# Side-chain replacements in a minibinder against a phasin domain

The target was a phasin domain-containing protein from Nitrobacteraceae.

Target sequence: MTEANQRISNFMLGVQKLMLEEFVFLGSEFLDRTQTEMNLFSEFVSKMAGAHSVKGISTMYEECREHQLEFIRRDCDRILKNSEHVIDAASDLFKSHPLN

Starting binder sequence: SKLKVYKIILKLFKKHEERVEKALPKNIIALFAIKKVLEEEEEEEEEEKEEEEEEEKETLLEVLVDLVAIFEVKKQIKFLEKLIEKEEKKQ

All structures described here were computer models, and the binding outcomes drawn from them were predictions, not measurements.

1. The starting binder served as the first template for L12W/F79Y. In its first helix, Leu12 packed against target Tyr61 and shared a backbone hydrogen bond with it; in its second, Phe79 lay against target Met38, Phe41 and Ser42. The candidate ranked lower and was set aside. Modelling gave no reliable bound arrangement, so contacts could not explain the result.

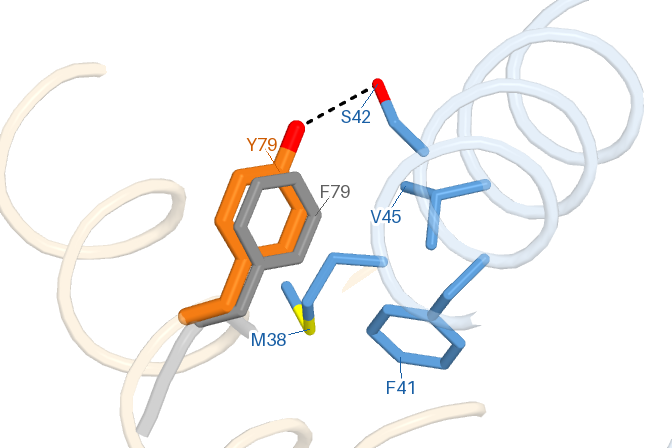
Replacement F79Y near target Met38, Phe41, Ser42 and Val45, with the old side chain gray, the new one orange and target residues blue. Dashes in these pictures mark polar contacts in a single prediction; the description keeps to bonds found in a majority of the models.

2. In F13Y/K57R, the outgoing Phe13 touched target Phe41 and Tyr61, and Lys57, on the second helix, paired with target Glu84. Predicted to bind more tightly, this candidate became the template. Tyr13 kept both aromatic contacts, while Arg57 formed salt bridges with target Asp77 and Glu84 and reached target Leu80. Arginine's broad charged group can span two carboxylates, but either replacement could have supplied the gain.

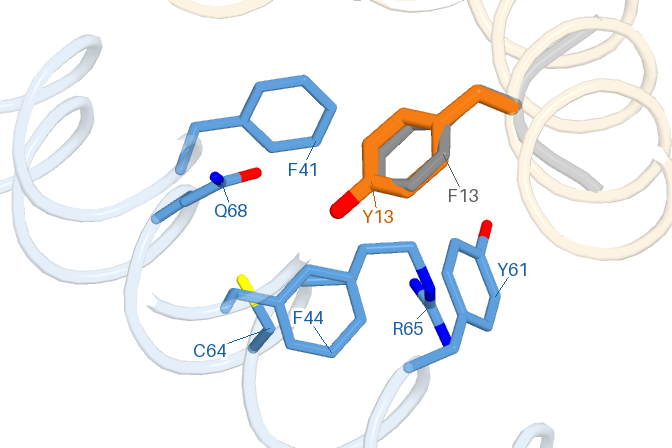
Replacement F13Y near target Phe41, Tyr61 and Gln68.

3. H16E/K75L replaced a histidine resting on target Arg65 and a lysine lying across target Thr34 and Met38. The candidate ranked higher and was carried forward. Glu16 added a salt bridge to Arg65, whereas Leu75 only grazed its neighbors. Target Gln68 now hydrogen-bonded to binder Tyr13 instead of Gln76. The new charge pair may have helped, as may removing a charge from beside a methionine.

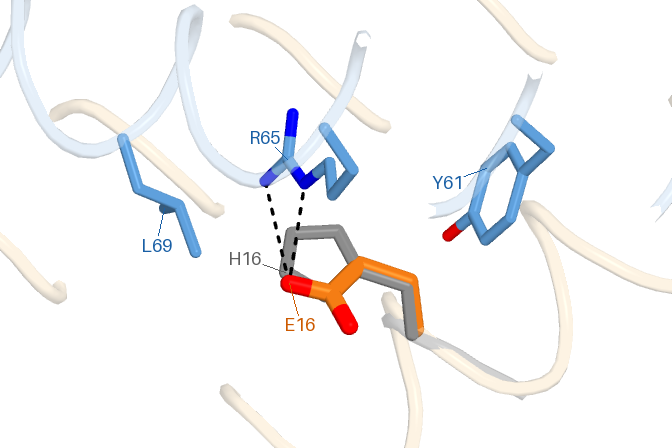
Replacement H16E near target Tyr61, Arg65 and Leu69.

4. V65I/A69S altered the middle of the second helix, where Val65 packed on target Ile72, Arg73 and Cys76, and Ala69 skimmed target Arg65, Leu69 and Ile72. The ranking hardly moved, and the template was kept. Both new residues repeated the old contacts, suggesting that their extra atoms found little to do.

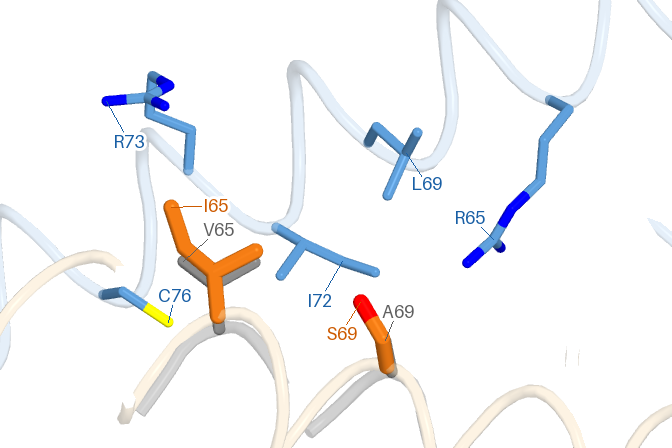
Replacements V65I and A69S near target Arg65, Leu69, Ile72, Arg73 and Cys76.

5. E16D/L75A shortened both the glutamate paired with target Arg65 and the leucine brushing target Thr34 and Met38. This candidate was predicted to bind more weakly and was dropped. Asp16 retained the salt bridge and hydrogen-bonded to target Tyr61, but no longer packed on Arg65; Ala75 made no consistent contact. Lost packing probably outweighed the added polar interaction.

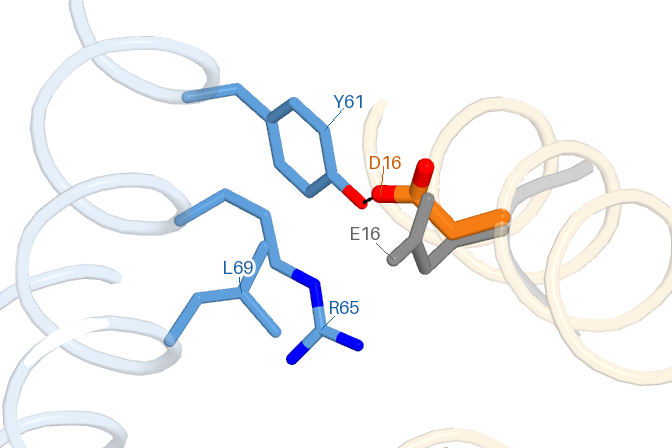
Replacement E16D near target Tyr61, Arg65 and Leu69.

6. E62D/Q76T changed Glu62, which formed a salt bridge with target Arg73, and Gln76, which packed on target Phe41. A lower ranking left the template in place. Asp62 preserved the bridge, but Thr76 lost Phe41 and scarcely reached target Met38. Binder Leu80 also lost target Val45. Threonine may have been too short, and its branched side chain suits helices less well.

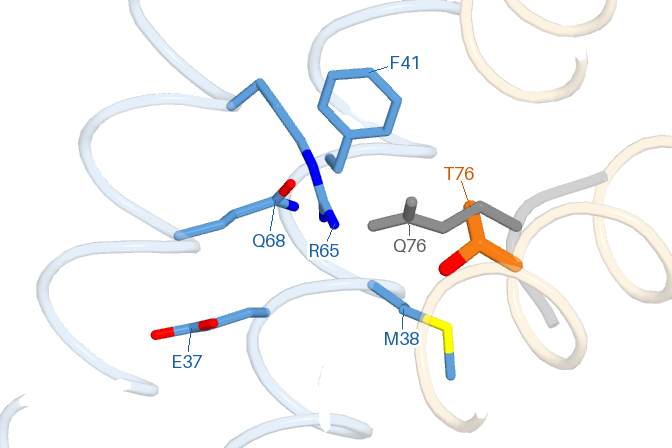
Replacement Q76T near target Met38, Phe41 and Gln68.

7. In L60I/L83V, the original Leu60 rested on target Leu80, and Leu83 made glancing contact with target Val45. Predicted binding was essentially unchanged, so neither replacement was kept. Ile60 still met Leu80, while Val83 had no steady partner. The contact given up was apparently marginal.

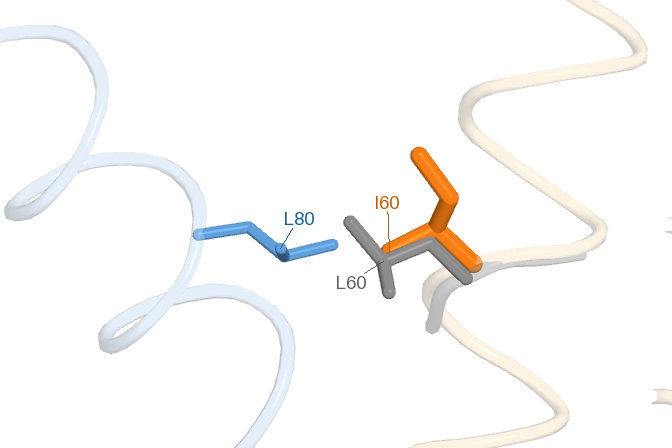
Replacement L60I beside target Leu80.

8. I9F/L64V addressed both helices: Ile9 packed on target Met48, and Leu64 on target Cys76 and Leu80. The candidate ranked far lower and was discarded. Phe9 left Met48 for target Phe41, Ile57 and Tyr61, while binder Tyr13 lost Phe41. Val64 reached only Cys76. The new ring may have displaced its neighbor while the valine left a gap.

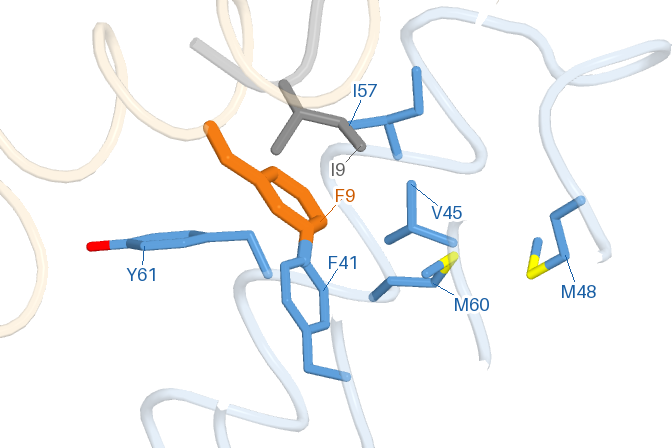
Replacement I9F among target Phe41, Met48, Ile57 and Tyr61.

9. Y6V/L64N replaced Tyr6, which lay on target Val45, and Leu64, which spanned target Cys76 and Leu80. The models predicted that it would bind more weakly, and the template stood. Val6 hardly reached Val45, and Asn64 lost Leu80. Both replacements thinned the hydrophobic packing, a likely cause of the decline.

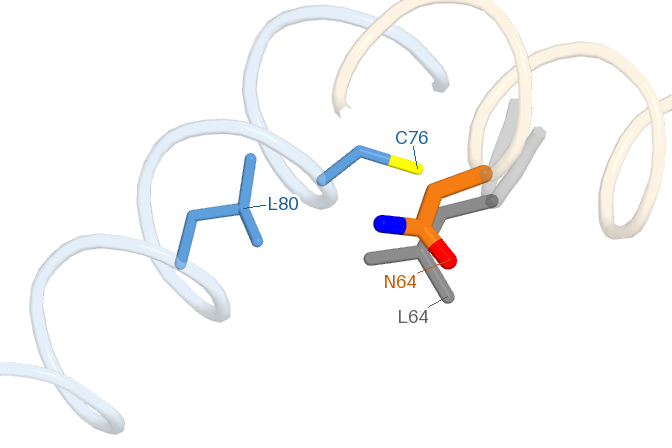
Replacement L64N near target Cys76 and Leu80.

10. R57K/L61Y exchanged the arginine bridging target Asp77 and Glu84, and a leucine touching target Arg73, Cys76, Asp77 and Leu80. The candidate ranked about level and was not adopted. Lys57 held no lasting contact; Tyr61 of the binder kept the leucine's partners and hydrogen-bonded to the Arg73 backbone. Either the effects offset each other or both were small.

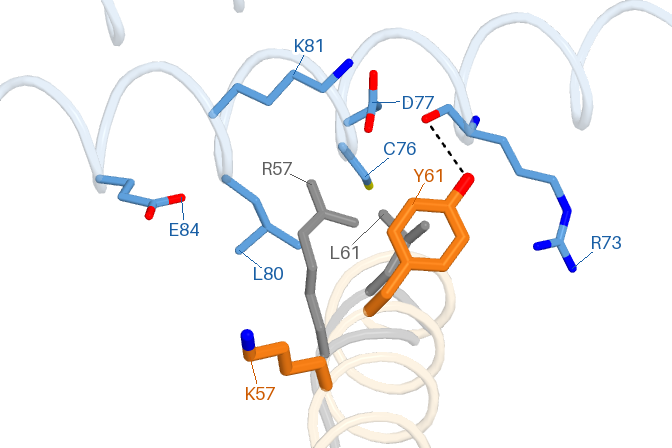
Replacements L61Y and R57K near target Arg73, Cys76, Asp77, Leu80 and Glu84.

11. L12A/F79N acted on Leu12, beside target Tyr61, and Phe79, which covered target Met38, Phe41 and Ser42. It was predicted to bind much more weakly and was set aside. Ala12 still touched Tyr61 but lost the backbone hydrogen bond, and Asn79 retained only Met38. Binder Tyr13 also lost target Phe41 and Gln68. Small side chains probably left the target's aromatic surface poorly covered.

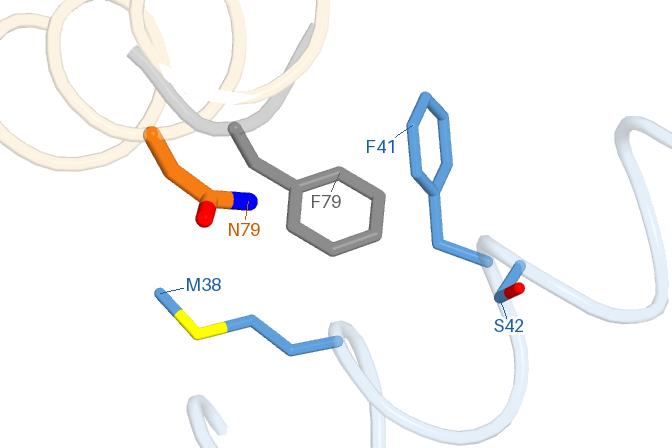
Replacement F79N near target Met38, Phe41 and Ser42.

12. E16Y/E72R replaced two glutamates. Glu16 paired with target Arg65; Glu72 paired with target Arg33 and touched target Ile72, but sat near the like-charged target Glu37. The candidate ranked higher and became the template. Tyr16 packed on Arg65, suggesting that an aromatic ring could stand in for the salt bridge. Arg72 packed on and hydrogen-bonded to target Thr34 and paired with target Asp75, though it now lay near positive Arg33. These interactions plausibly helped, but the two replacements were not tested separately.

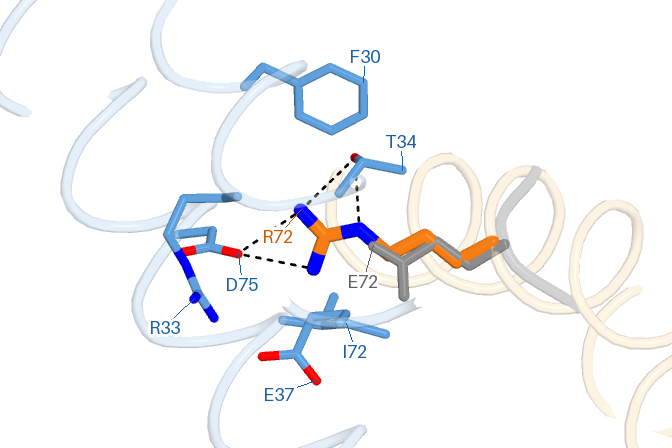
Replacement E72R among target Arg33, Thr34, Glu37 and Asp75.

13. L12V/F71W changed Leu12, at target Tyr61, and Phe71, which rested on target Phe30. The ranking fell sharply, and the template remained. Trp71 kept Phe30 and added target Thr34, but Val12 lost the backbone hydrogen bond, and binder Tyr13 lost its bond to target Gln68. The same losses had accompanied Ala12, hinting that shortening this position was harmful, although the bulky tryptophan could have contributed.

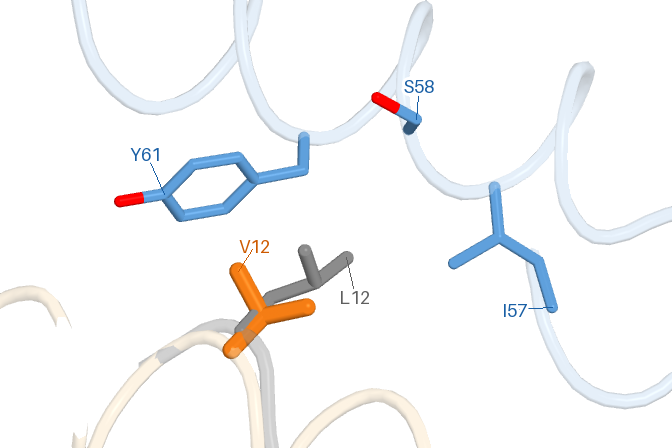
Replacement L12V near target Ile57, Ser58 and Tyr61.

14. L12F/R57K again replaced the leucine against target Tyr61, along with the arginine paired with target Asp77 and Glu84. No appreciable change in binding was predicted, and the template was retained. Phe12 preserved the backbone hydrogen bond and extended its packing to target Ile57 and Ser58, while Lys57 only brushed Glu84. Position 12 apparently had room for a phenyl ring.

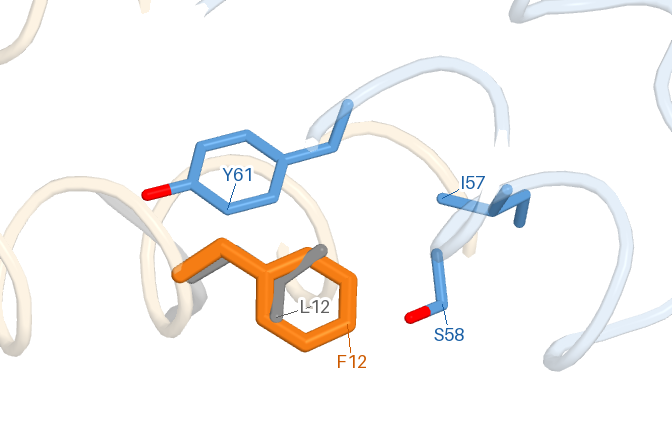
Replacement L12F near target Ile57, Ser58 and Tyr61.

15. R57K/F79Y replaced the same arginine and the phenylalanine over target Met38, Phe41 and Ser42. This candidate ranked alongside the template without displacing it. Lys57 had no stable contact, while Tyr79 kept all the packing and hydrogen-bonded to Ser42. Tolerance of Tyr79 pointed to Trp12 as the likelier problem in candidate 1. The repeated tolerance of Lys57 suggested that the arginine's salt bridges mattered little.

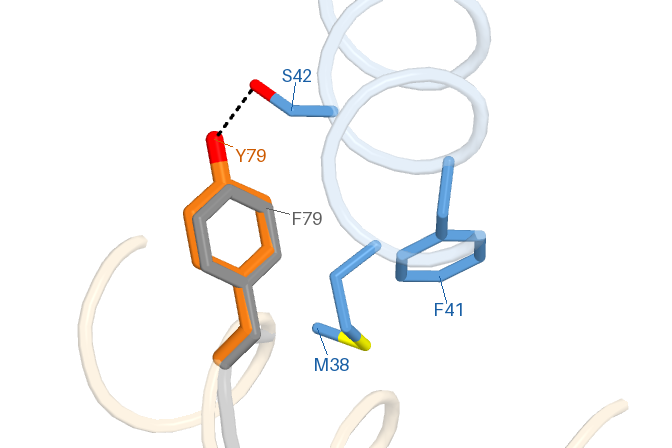
Replacement F79Y near target Met38, Phe41 and Ser42.

16. In L64R/F79M, the outgoing Leu64 packed on target Cys76, Ile79 and Leu80, and Phe79 on target Met38, Phe41 and Ser42. Predicted to bind more weakly, the candidate was dropped. Arg64 gained a salt bridge with target Glu22 but lost Ile79; Met79 kept the ring's partners. A charge may have suited this hydrophobic patch poorly, and flexible methionine may have packed less firmly than a ring.

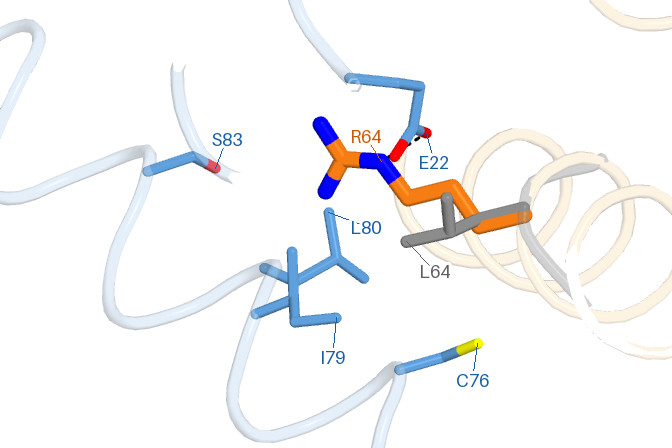
Replacement L64R near target Glu22, Cys76, Ile79 and Leu80, with the old binder laid onto the new pose.

Candidate 12 was the best overall. It differed from the starting binder by F13Y/H16Y/K57R/E72R/K75L, ranked far higher, and had a confidently modelled interface.

Final binder sequence: SKLKVYKIILKLYKKYEERVEKALPKNIIALFAIKKVLEEEEEEEEEEKEEEEEEERETLLEVLVDLVAIFRVKLQIKFLEKLIEKEEKKQ

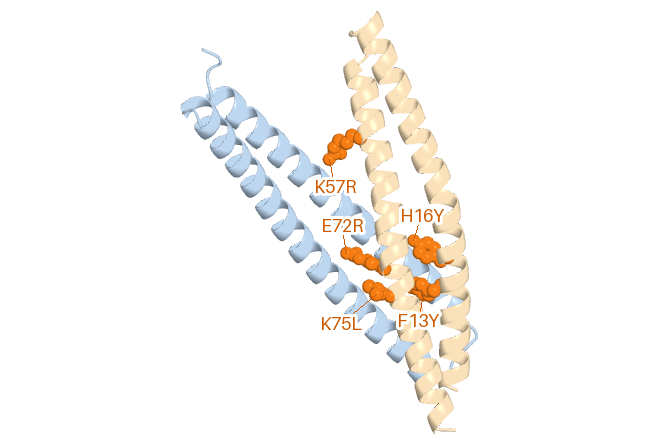
The final complex, with the target pale blue, the binder pale orange and side chains differing from the start as orange spheres.

The predictions favored a largely hydrophobic interface spread over both binder helices, though paired replacements made each preference an inference. On the first helix, Val5, Tyr6 and Ile9 covered the target's Val45, Met48 and Ala49. Target Tyr61 was suited by leucine or phenylalanine at binder position 12 and tyrosine at 13, and target Arg65 by a side chain at 16 large enough to pack against it.

On the second helix, the models favored leucine at 64, supported by hydrophobic residues at 60, 61, 65 and 68, against target Ile72, Cys76 and Leu80. They also favored glutamine at 76 and phenylalanine or tyrosine at 79 over target Met38 and Phe41, phenylalanine at 71 against target Phe30, leucine at 75, and arginine at 72 toward target Thr34 and Asp75. The replacements to avoid, judging by the predictions, were shorter side chains at 6, 12, 16, 75 and 76, anything small or polar at 64, a non-aromatic residue at 79, and added bulk such as Phe9, Trp12 or Trp71. An extra salt bridge or hydrogen bond did not appear to make up for lost packing.